# A nanobody against an AlpA family transcriptional regulator

The binding site on this bacterial AlpA family transcriptional regulator mixes glutamates, lysines and arginines with a few nonpolar side chains and a glycine-containing loop. A binder has to cover the nonpolar surface while compensating the polar groups that it removes from water. Here, a script mutated a nanobody, and each trial was compared with the best design so far, called the parent sequence. All structures and binding effects were computed, not measured.

Target sequence: MTDTFLRLPKVKQRTGFGRSQIYLLIKQGKFPKQIHIGPNSVAWLDSEVSEWMKERIRLSRNNDTLGQG

Starting nanobody: DVQLVESGGGLVQPGGSLRLSCAASGRTFSLKTMGWFRQAPGKEREFIGAINLIRGDTYYAVSEKGRFTISRDNSKNTLYLQMNSLRPEDTAVYYCAARVKSFFTVEPELYDYWGQGTLVTVSS

Computed backbone of the complex, before any changes:
């Protein structure tokens, strides 16, 4: 129903990645891009981070399936 | 369901320009993101860029910055790729792709729908 803005410390906690890795993944198009919520403030949508995590799990499990087929 | 059809490919000289089109039809209301990929002979499919269909923001591969522009015509569910300053290295089959998720990805496995592709040949 509602979404939540996650600031960087929470994103790090949720994903296990450090700051440098998160921004590298964004630059590579492999992690949801941050939203500018103010002139010097960014956040992530909780829903997008959660969906991204589900996608990483699916990719990992599909690689196992493809390797066996 | 959703069908994507690319058009506008052809032969072009180096330094030239070309505009590709991708017509989306069917249950297009579910689409949140569309993008362009290309595949040169013997190479893996390469991400070019994408657009969020709700907000309109775009994301481009770093290597394509400044030469390629993604746009759309909402009245016809058509996505465009404007390509300028074309080089022989741009020769490839260009694919339109779409996904039901709102955030960008460069990973082709995460796109839900694909077109059949349109060939672009840049010949010196």
């Amino acid at each position: 129903m509602t979404d939540t803005f996650l600031r960087l410390p929470k994103v790090k906690q949720r994903t296990g990645f450090g700051r440098s890795q998160i921004y590298l993944l964004i630059k590579q198009g492999k992690f949801p891009k941050q939203i500018h919520i103010g002139p010097n403030s960014v956040a992530w949508l909780d829903s997008e981070v959660s969906e991204w995590m589900k996608e990483r799990i699916r990719l990992s499990r599909n690689n196992d399936t493809l390797g066996q087929g | 369901d959703v069908q994507l059809v690319e058009s506008g490919g052809g032969l072009v000289q180096p330094g030239g320009s070309l505009r590709l089109s991708c017509a989306a039809s069917g249950r297009t209301f579910s689409l949140k993101t569309m993008g362009w990929f290309r595949q040169a002979p013997g190479k893996e499919r390469e991400f070019i860029g994408a657009i969020n269909l709700i907000r309109g923001d775009t994301y481009y591969a770093v290597s394509e910055k400044g030469r390629f522009t993604i746009s759309r015509d909402n009245s016809k569910n058509t996505l465009y790729l404007q390509m300028n300053s074309l080089r022989p290295e741009d020769t490839a089959v260009y694919y339109c792709a779409a996904r039901v998720k709102s955030f960008f990805t460069v990973e082709p496995e995460l796109y839900d729908y694909w077109g059949q592709g349109t060939l672009v040949t840049v010949s010196s």

Residues are numbered sequentially along each chain, without an antibody numbering scheme. All mutations were in the binder.

## CDR3 against the target's charged helix

Trial 1 made L110H, replacing a leucine that rested against target Glu55 and Leu59. The variant's predicted affinity was far lower than that of the starting design. No reliable bound arrangement emerged, possibly because a polar, rigid imidazole was a poor substitute for an aliphatic side chain.

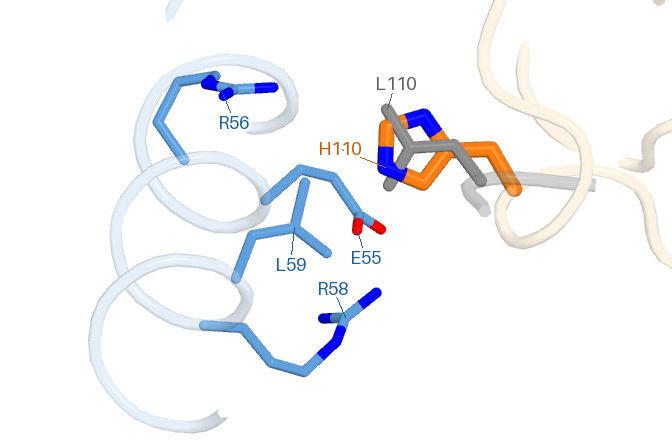
L110H near target Glu55, Arg56, Arg58 and Leu59, with the old side chain in gray, the new one in orange and target residues in blue. Throughout, dashed lines are the polar contacts of just the one model drawn; some don't hold up in repeat predictions, and the text doesn't count them.

Trial 2, K101R, changed a lysine that lay against target Glu51 and formed a salt bridge with it. The mutation was predicted to favor complex formation and entered the parent sequence. Arginine made the same contacts, so they did not explain the gain, although its broader charged group may have suited this acidic patch.

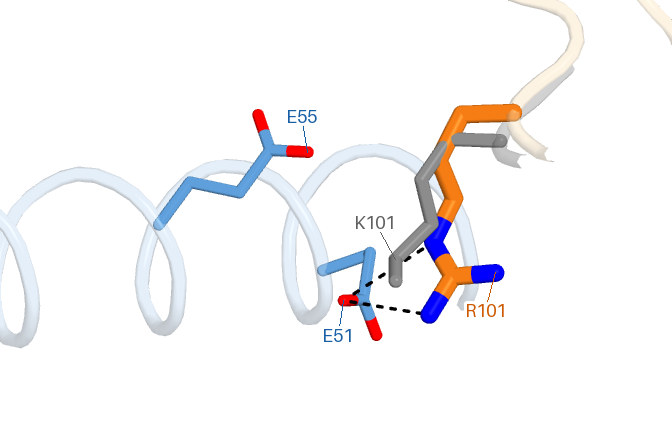
K101R beside target Glu51 and Glu55.

Trial 3, F103V, removed a ring that touched target Pro32, Glu48, Glu51, Trp52 and Glu55. Relative to the parent sequence, computed affinity was sharply lowered. The binder could not be placed with confidence, and valine was probably too short to cover the proline, the tryptophan and the carbon stems of the glutamates.

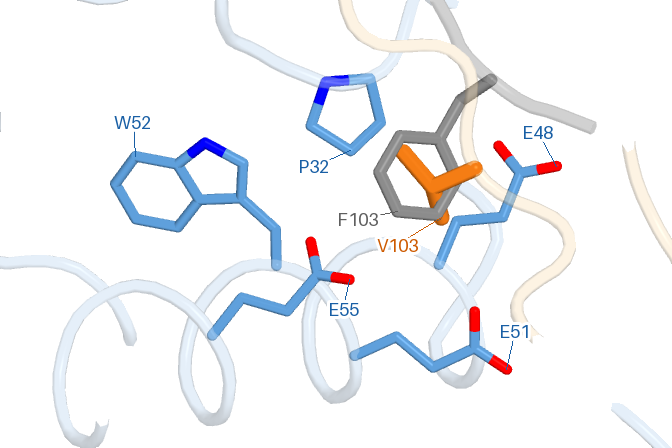
F103V among target Pro32, Glu48, Glu51, Trp52 and Glu55.

Trial 4, L110Y, returned to the leucine lying on target Glu55 and Leu59. Predicted binding moved steeply downward, and no dependable pose was found. With histidine and tyrosine both disfavored, this spot seemed to suit leucine's branched, nonpolar shape better than a flat ring bearing polar atoms.

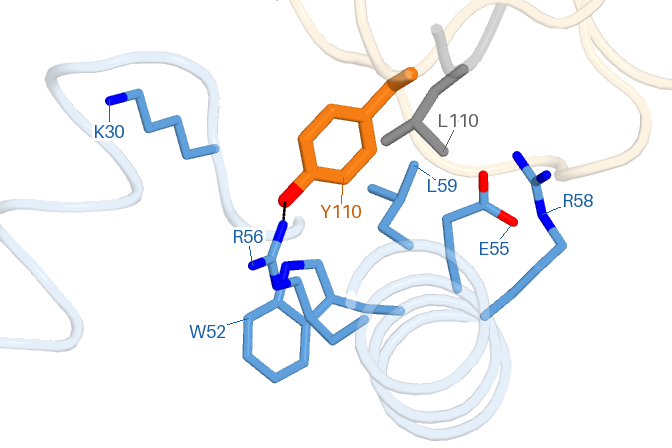
L110Y with target Lys30, Trp52, Glu55, Arg56, Arg58 and Leu59.

## The target's Gly29 loop and its surroundings

Trial 5 made V106T. The valine had touched target Gly29 and Lys30, and its backbone had hydrogen-bonded to that of Gly29. The computed binding call was a loss. Threonine held no stable contact, binder Tyr59 lost its hydrogen bonds to the target loop, and binder Glu107 lost its salt bridge to target Arg56. Two other loop contacts appeared, but exchanging a methyl for a hydroxyl seemed to have shifted the binder unfavorably.

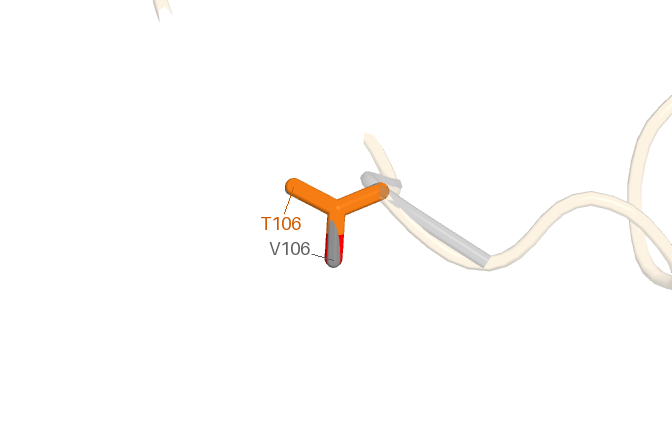
V106T with the old binder laid onto the new pose and no target residue close enough to draw.

Trial 6, V106H/E109L, changed the same loop-binding valine along with a glutamate that grazed target Leu59. Modelled affinity was lower than that of the parent sequence. Binder His106 kept the backbone bond to target Gly29 and added a hydrogen bond to the backbone of target Gln28, while binder Leu109 settled against target Leu59. However, position 106 no longer touched target Lys30, and binder Tyr59 again lost its hydrogen bonds. This rearrangement may have outweighed the new contacts, though neither mutation could be blamed alone.

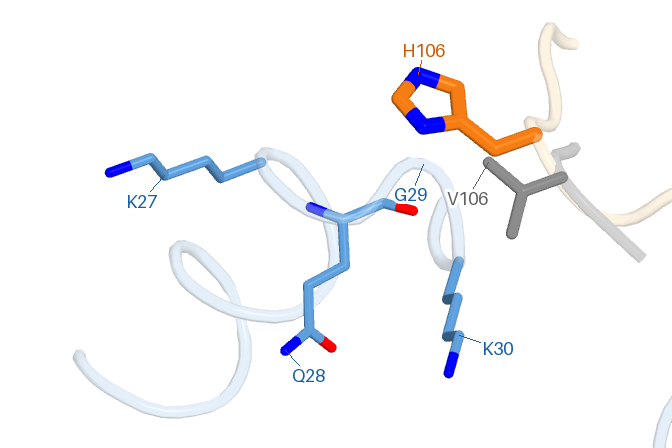
V106H beside target Lys27, Gln28, Gly29 and Lys30.

Trial 7, T105V/E107L, replaced a threonine that brushed target Gly29 and the glutamate paired with target Arg56. The combination was predicted to strongly disfavor complex formation, and it gave no trustworthy bound model. Removing the arginine's charge partner was a plausible cause, but the two mutations were not separated.

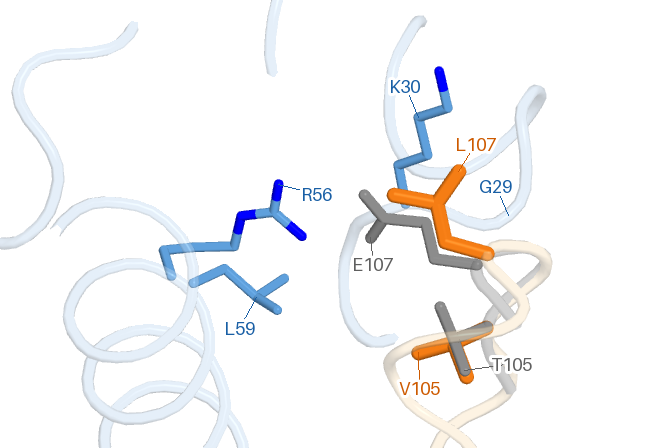
T105V/E107L laid onto the earlier design's pose, with target Gly29, Lys30, Arg56 and Leu59.

## Target Glu55 and the rim of the interface

Trial 8, R99H, exchanged an arginine that formed a salt bridge with target Glu55. Expected affinity was lowered relative to the parent sequence. Histidine, shorter and mostly uncharged, made no lasting contact. The salt bridge from binder Arg101 to target Glu51 and the hydrogen bond from binder Ser102 to target Glu48 also disappeared, suggesting that binder Arg99 helped align CDR3 along the helix.

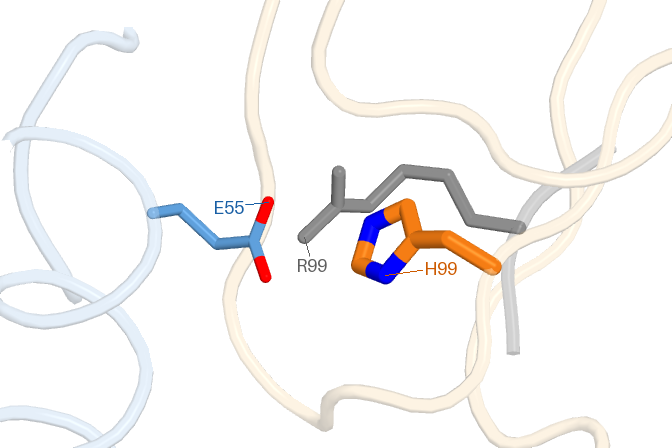
R99H near target Glu55.

Trial 9, L31I/F104L, changed a CDR1 leucine with no persistent target contact and a CDR3 phenylalanine that only skimmed target Gly29. Predicted binding moved upward, and both mutations joined the parent sequence. Neither new side chain touched more of the target, but binder Tyr59 now leaned on target Lys27 and Gln28. The benefit may have come indirectly through loop shape and could not be assigned to either mutation.

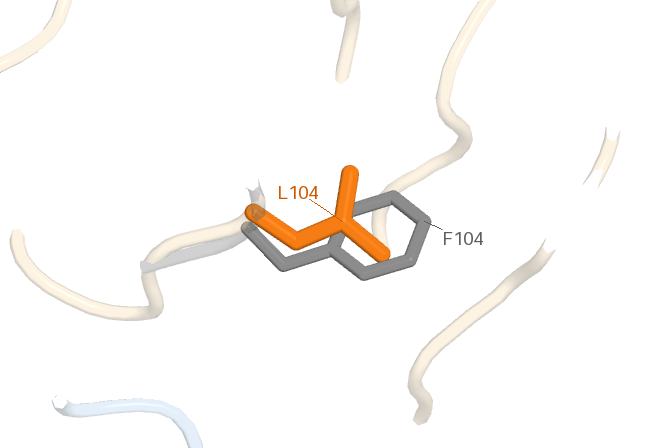
F104L, with no target residue near enough to be shown.

Trial 10, Y59L, replaced that CDR2 tyrosine, which lay along target Lys27, Gln28 and Gly29 and hydrogen-bonded to their backbones. The computed call was essentially no change, and the parent sequence was kept. Leucine barely reached target Gly29, and binder Arg101 lost its salt bridge. New contacts may have compensated: binder Thr105 hydrogen-bonded to the backbone of target Gly29, and binder Glu107 met target Lys30.

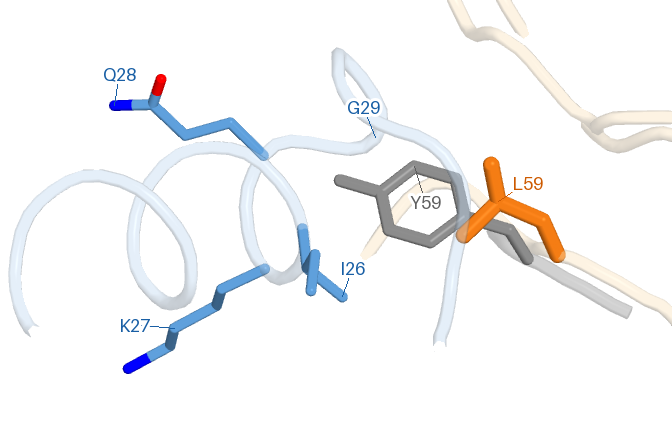
Y59L beside target Ile26, Lys27, Gln28 and Gly29.

## The target's helix face from Glu48 to Leu59

Trial 11 repeated F103V in the updated parent sequence, where the ring still touched target Pro32, Glu48, Glu51, Trp52 and Glu55. Predicted affinity was again far lower. This time a pose emerged, in which valine reached only target Pro32 and Glu48, supporting the inference that it left too much surface uncovered.

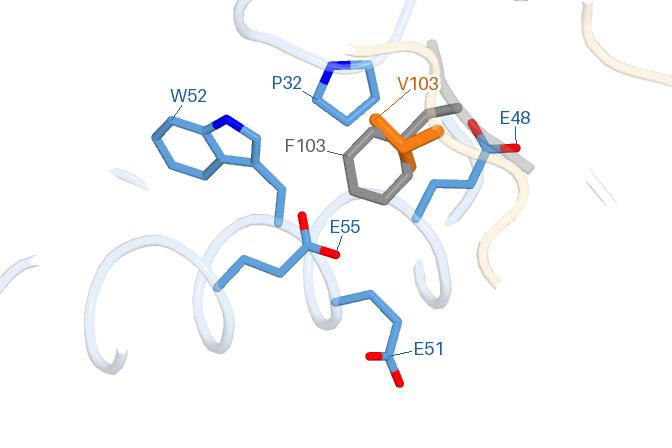
F103V with target Pro32, Glu48, Glu51, Trp52 and Glu55.

Trial 12, R99F, revisited the arginine paired with target Glu55. The mutation was computed to disfavor complex formation. Phenylalanine rested on that glutamate and binder Arg101 formed a salt bridge to it, while binder Tyr59 lost some loop contacts. Taken with R99H, this suggested that a long, positive side chain served position 99 better than a ring.

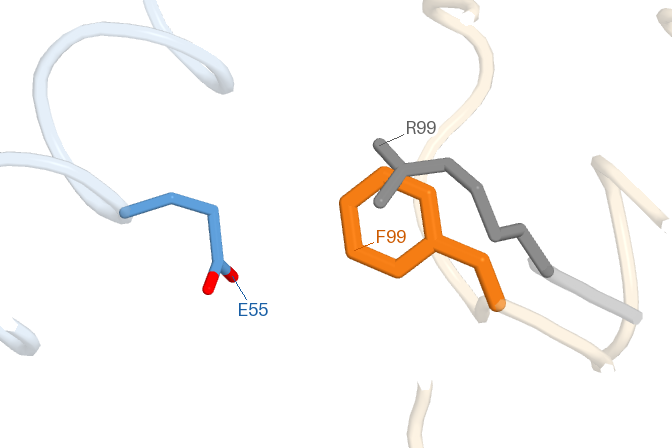
R99F next to target Glu55.

Trial 13, E109Q, removed the charge from a side chain in marginal contact with target Leu59. Modelled affinity was neither clearly raised nor lowered, so the mutation was not kept. Glutamine sat more fully against the leucine, but neither that contact nor the charge appeared to matter much.

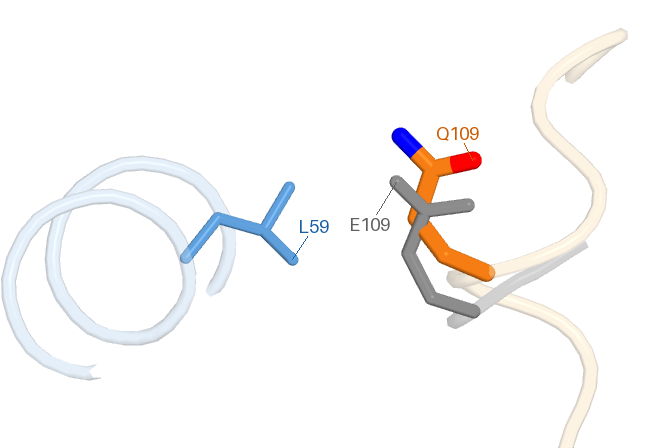
E109Q beside target Leu59.

Trial 14, F103I, put isoleucine in place of the ring spanning target Pro32, Trp52 and the neighboring glutamates. Predicted binding fell steeply, and the complex could not be modelled convincingly. Hydrophobicity alone seemed insufficient, since isoleucine, like valine, lacks a ring's reach and flat face.

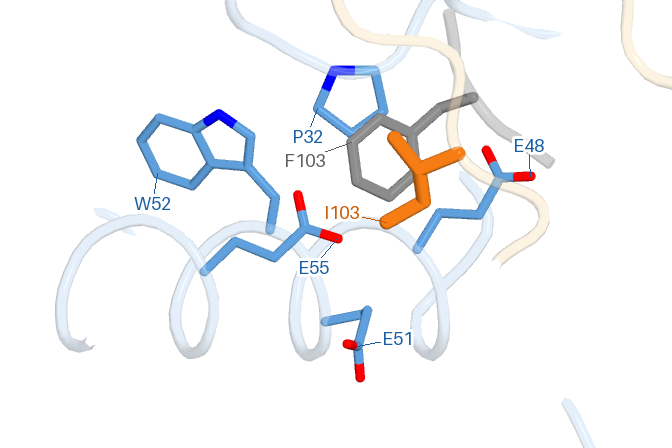
F103I among target Pro32, Glu48, Glu51, Trp52 and Glu55.

Trial 15, F103Y, added a hydroxyl to the ring lying on that same patch. The predicted binding call was a gain, and the variant became the parent sequence. Tyrosine preserved all the ring's contacts and added a hydrogen bond to target Glu55. That bond probably helped outweigh the loss of the salt bridge from binder Arg101 and of the contacts between binder Tyr59 and target Gln28.

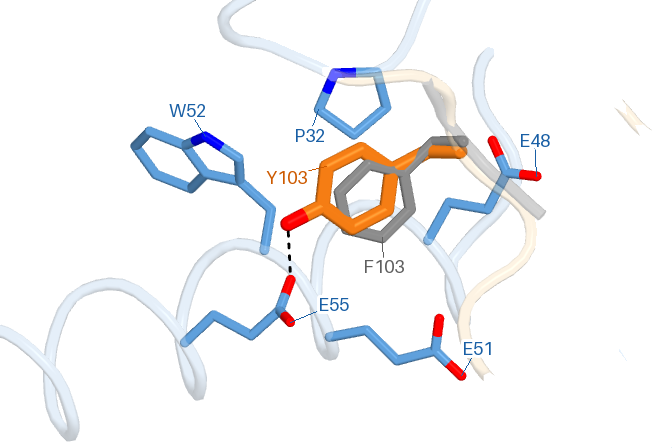
F103Y among target Pro32, Glu48, Glu51, Trp52 and Glu55.

Trial 16, V100L, enlarged a CDR3 residue that had no consistent contact with the target. Predicted affinity was about the same, and the parent sequence stayed as it was. Leucine did not engage the target either, which probably explained the lack of effect.

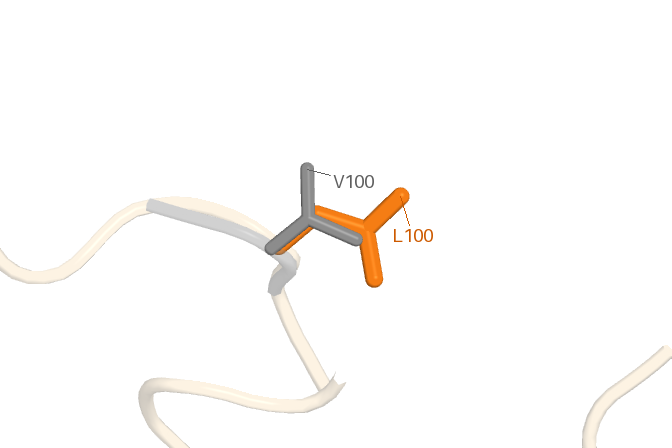
V100L, with no target residue within drawing distance.

## The whole interface

The best design carried L31I/K101R/F103Y/F104L and was predicted to bind far better than the starting nanobody. Its interface, modelled with moderate confidence, also included a salt bridge from binder Arg55 in CDR2 to target Glu48.

Final nanobody: DVQLVESGGGLVQPGGSLRLSCAASGRTFSIKTMGWFRQAPGKEREFIGAINLIRGDTYYAVSEKGRFTISRDNSKNTLYLQMNSLRPEDTAVYYCAARVRSYLTVEPELYDYWGQGTLVTVSS

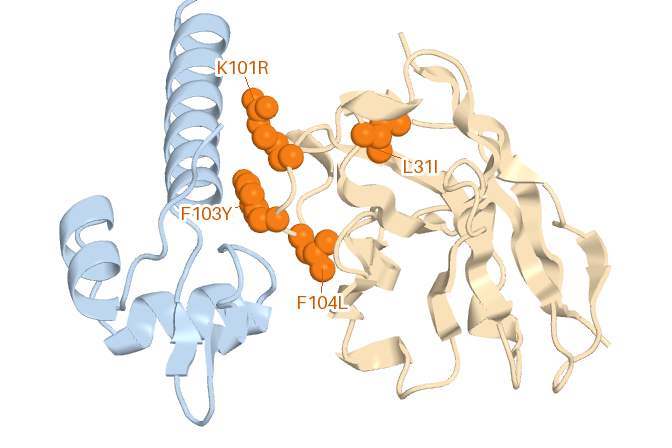
The final complex, with the target in pale blue, the binder in pale orange and side chains that differ from the start as orange spheres.

The predictions favored an interface carried by CDR3, with an aromatic ring at binder position 103 covering target Pro32 and Trp52. Tyrosine, which also hydrogen-bonded to target Glu55, was the best residue tried there. Around it, they favored arginines at binder positions 99 and 101 facing the target's glutamates, valine at 106 against the target loop, and leucine at 110 against target Leu59. Keeping binder Glu107 opposite target Arg56 and including L31I/F104L were also favored, though each rested on a double mutation. Binder positions 59, 100 and 109 tolerated the single changes tried. The choices to avoid, by these predictions, were valine or isoleucine at 103, histidine or tyrosine at 110, threonine and perhaps histidine at 106, and largely uncharged rings at 99.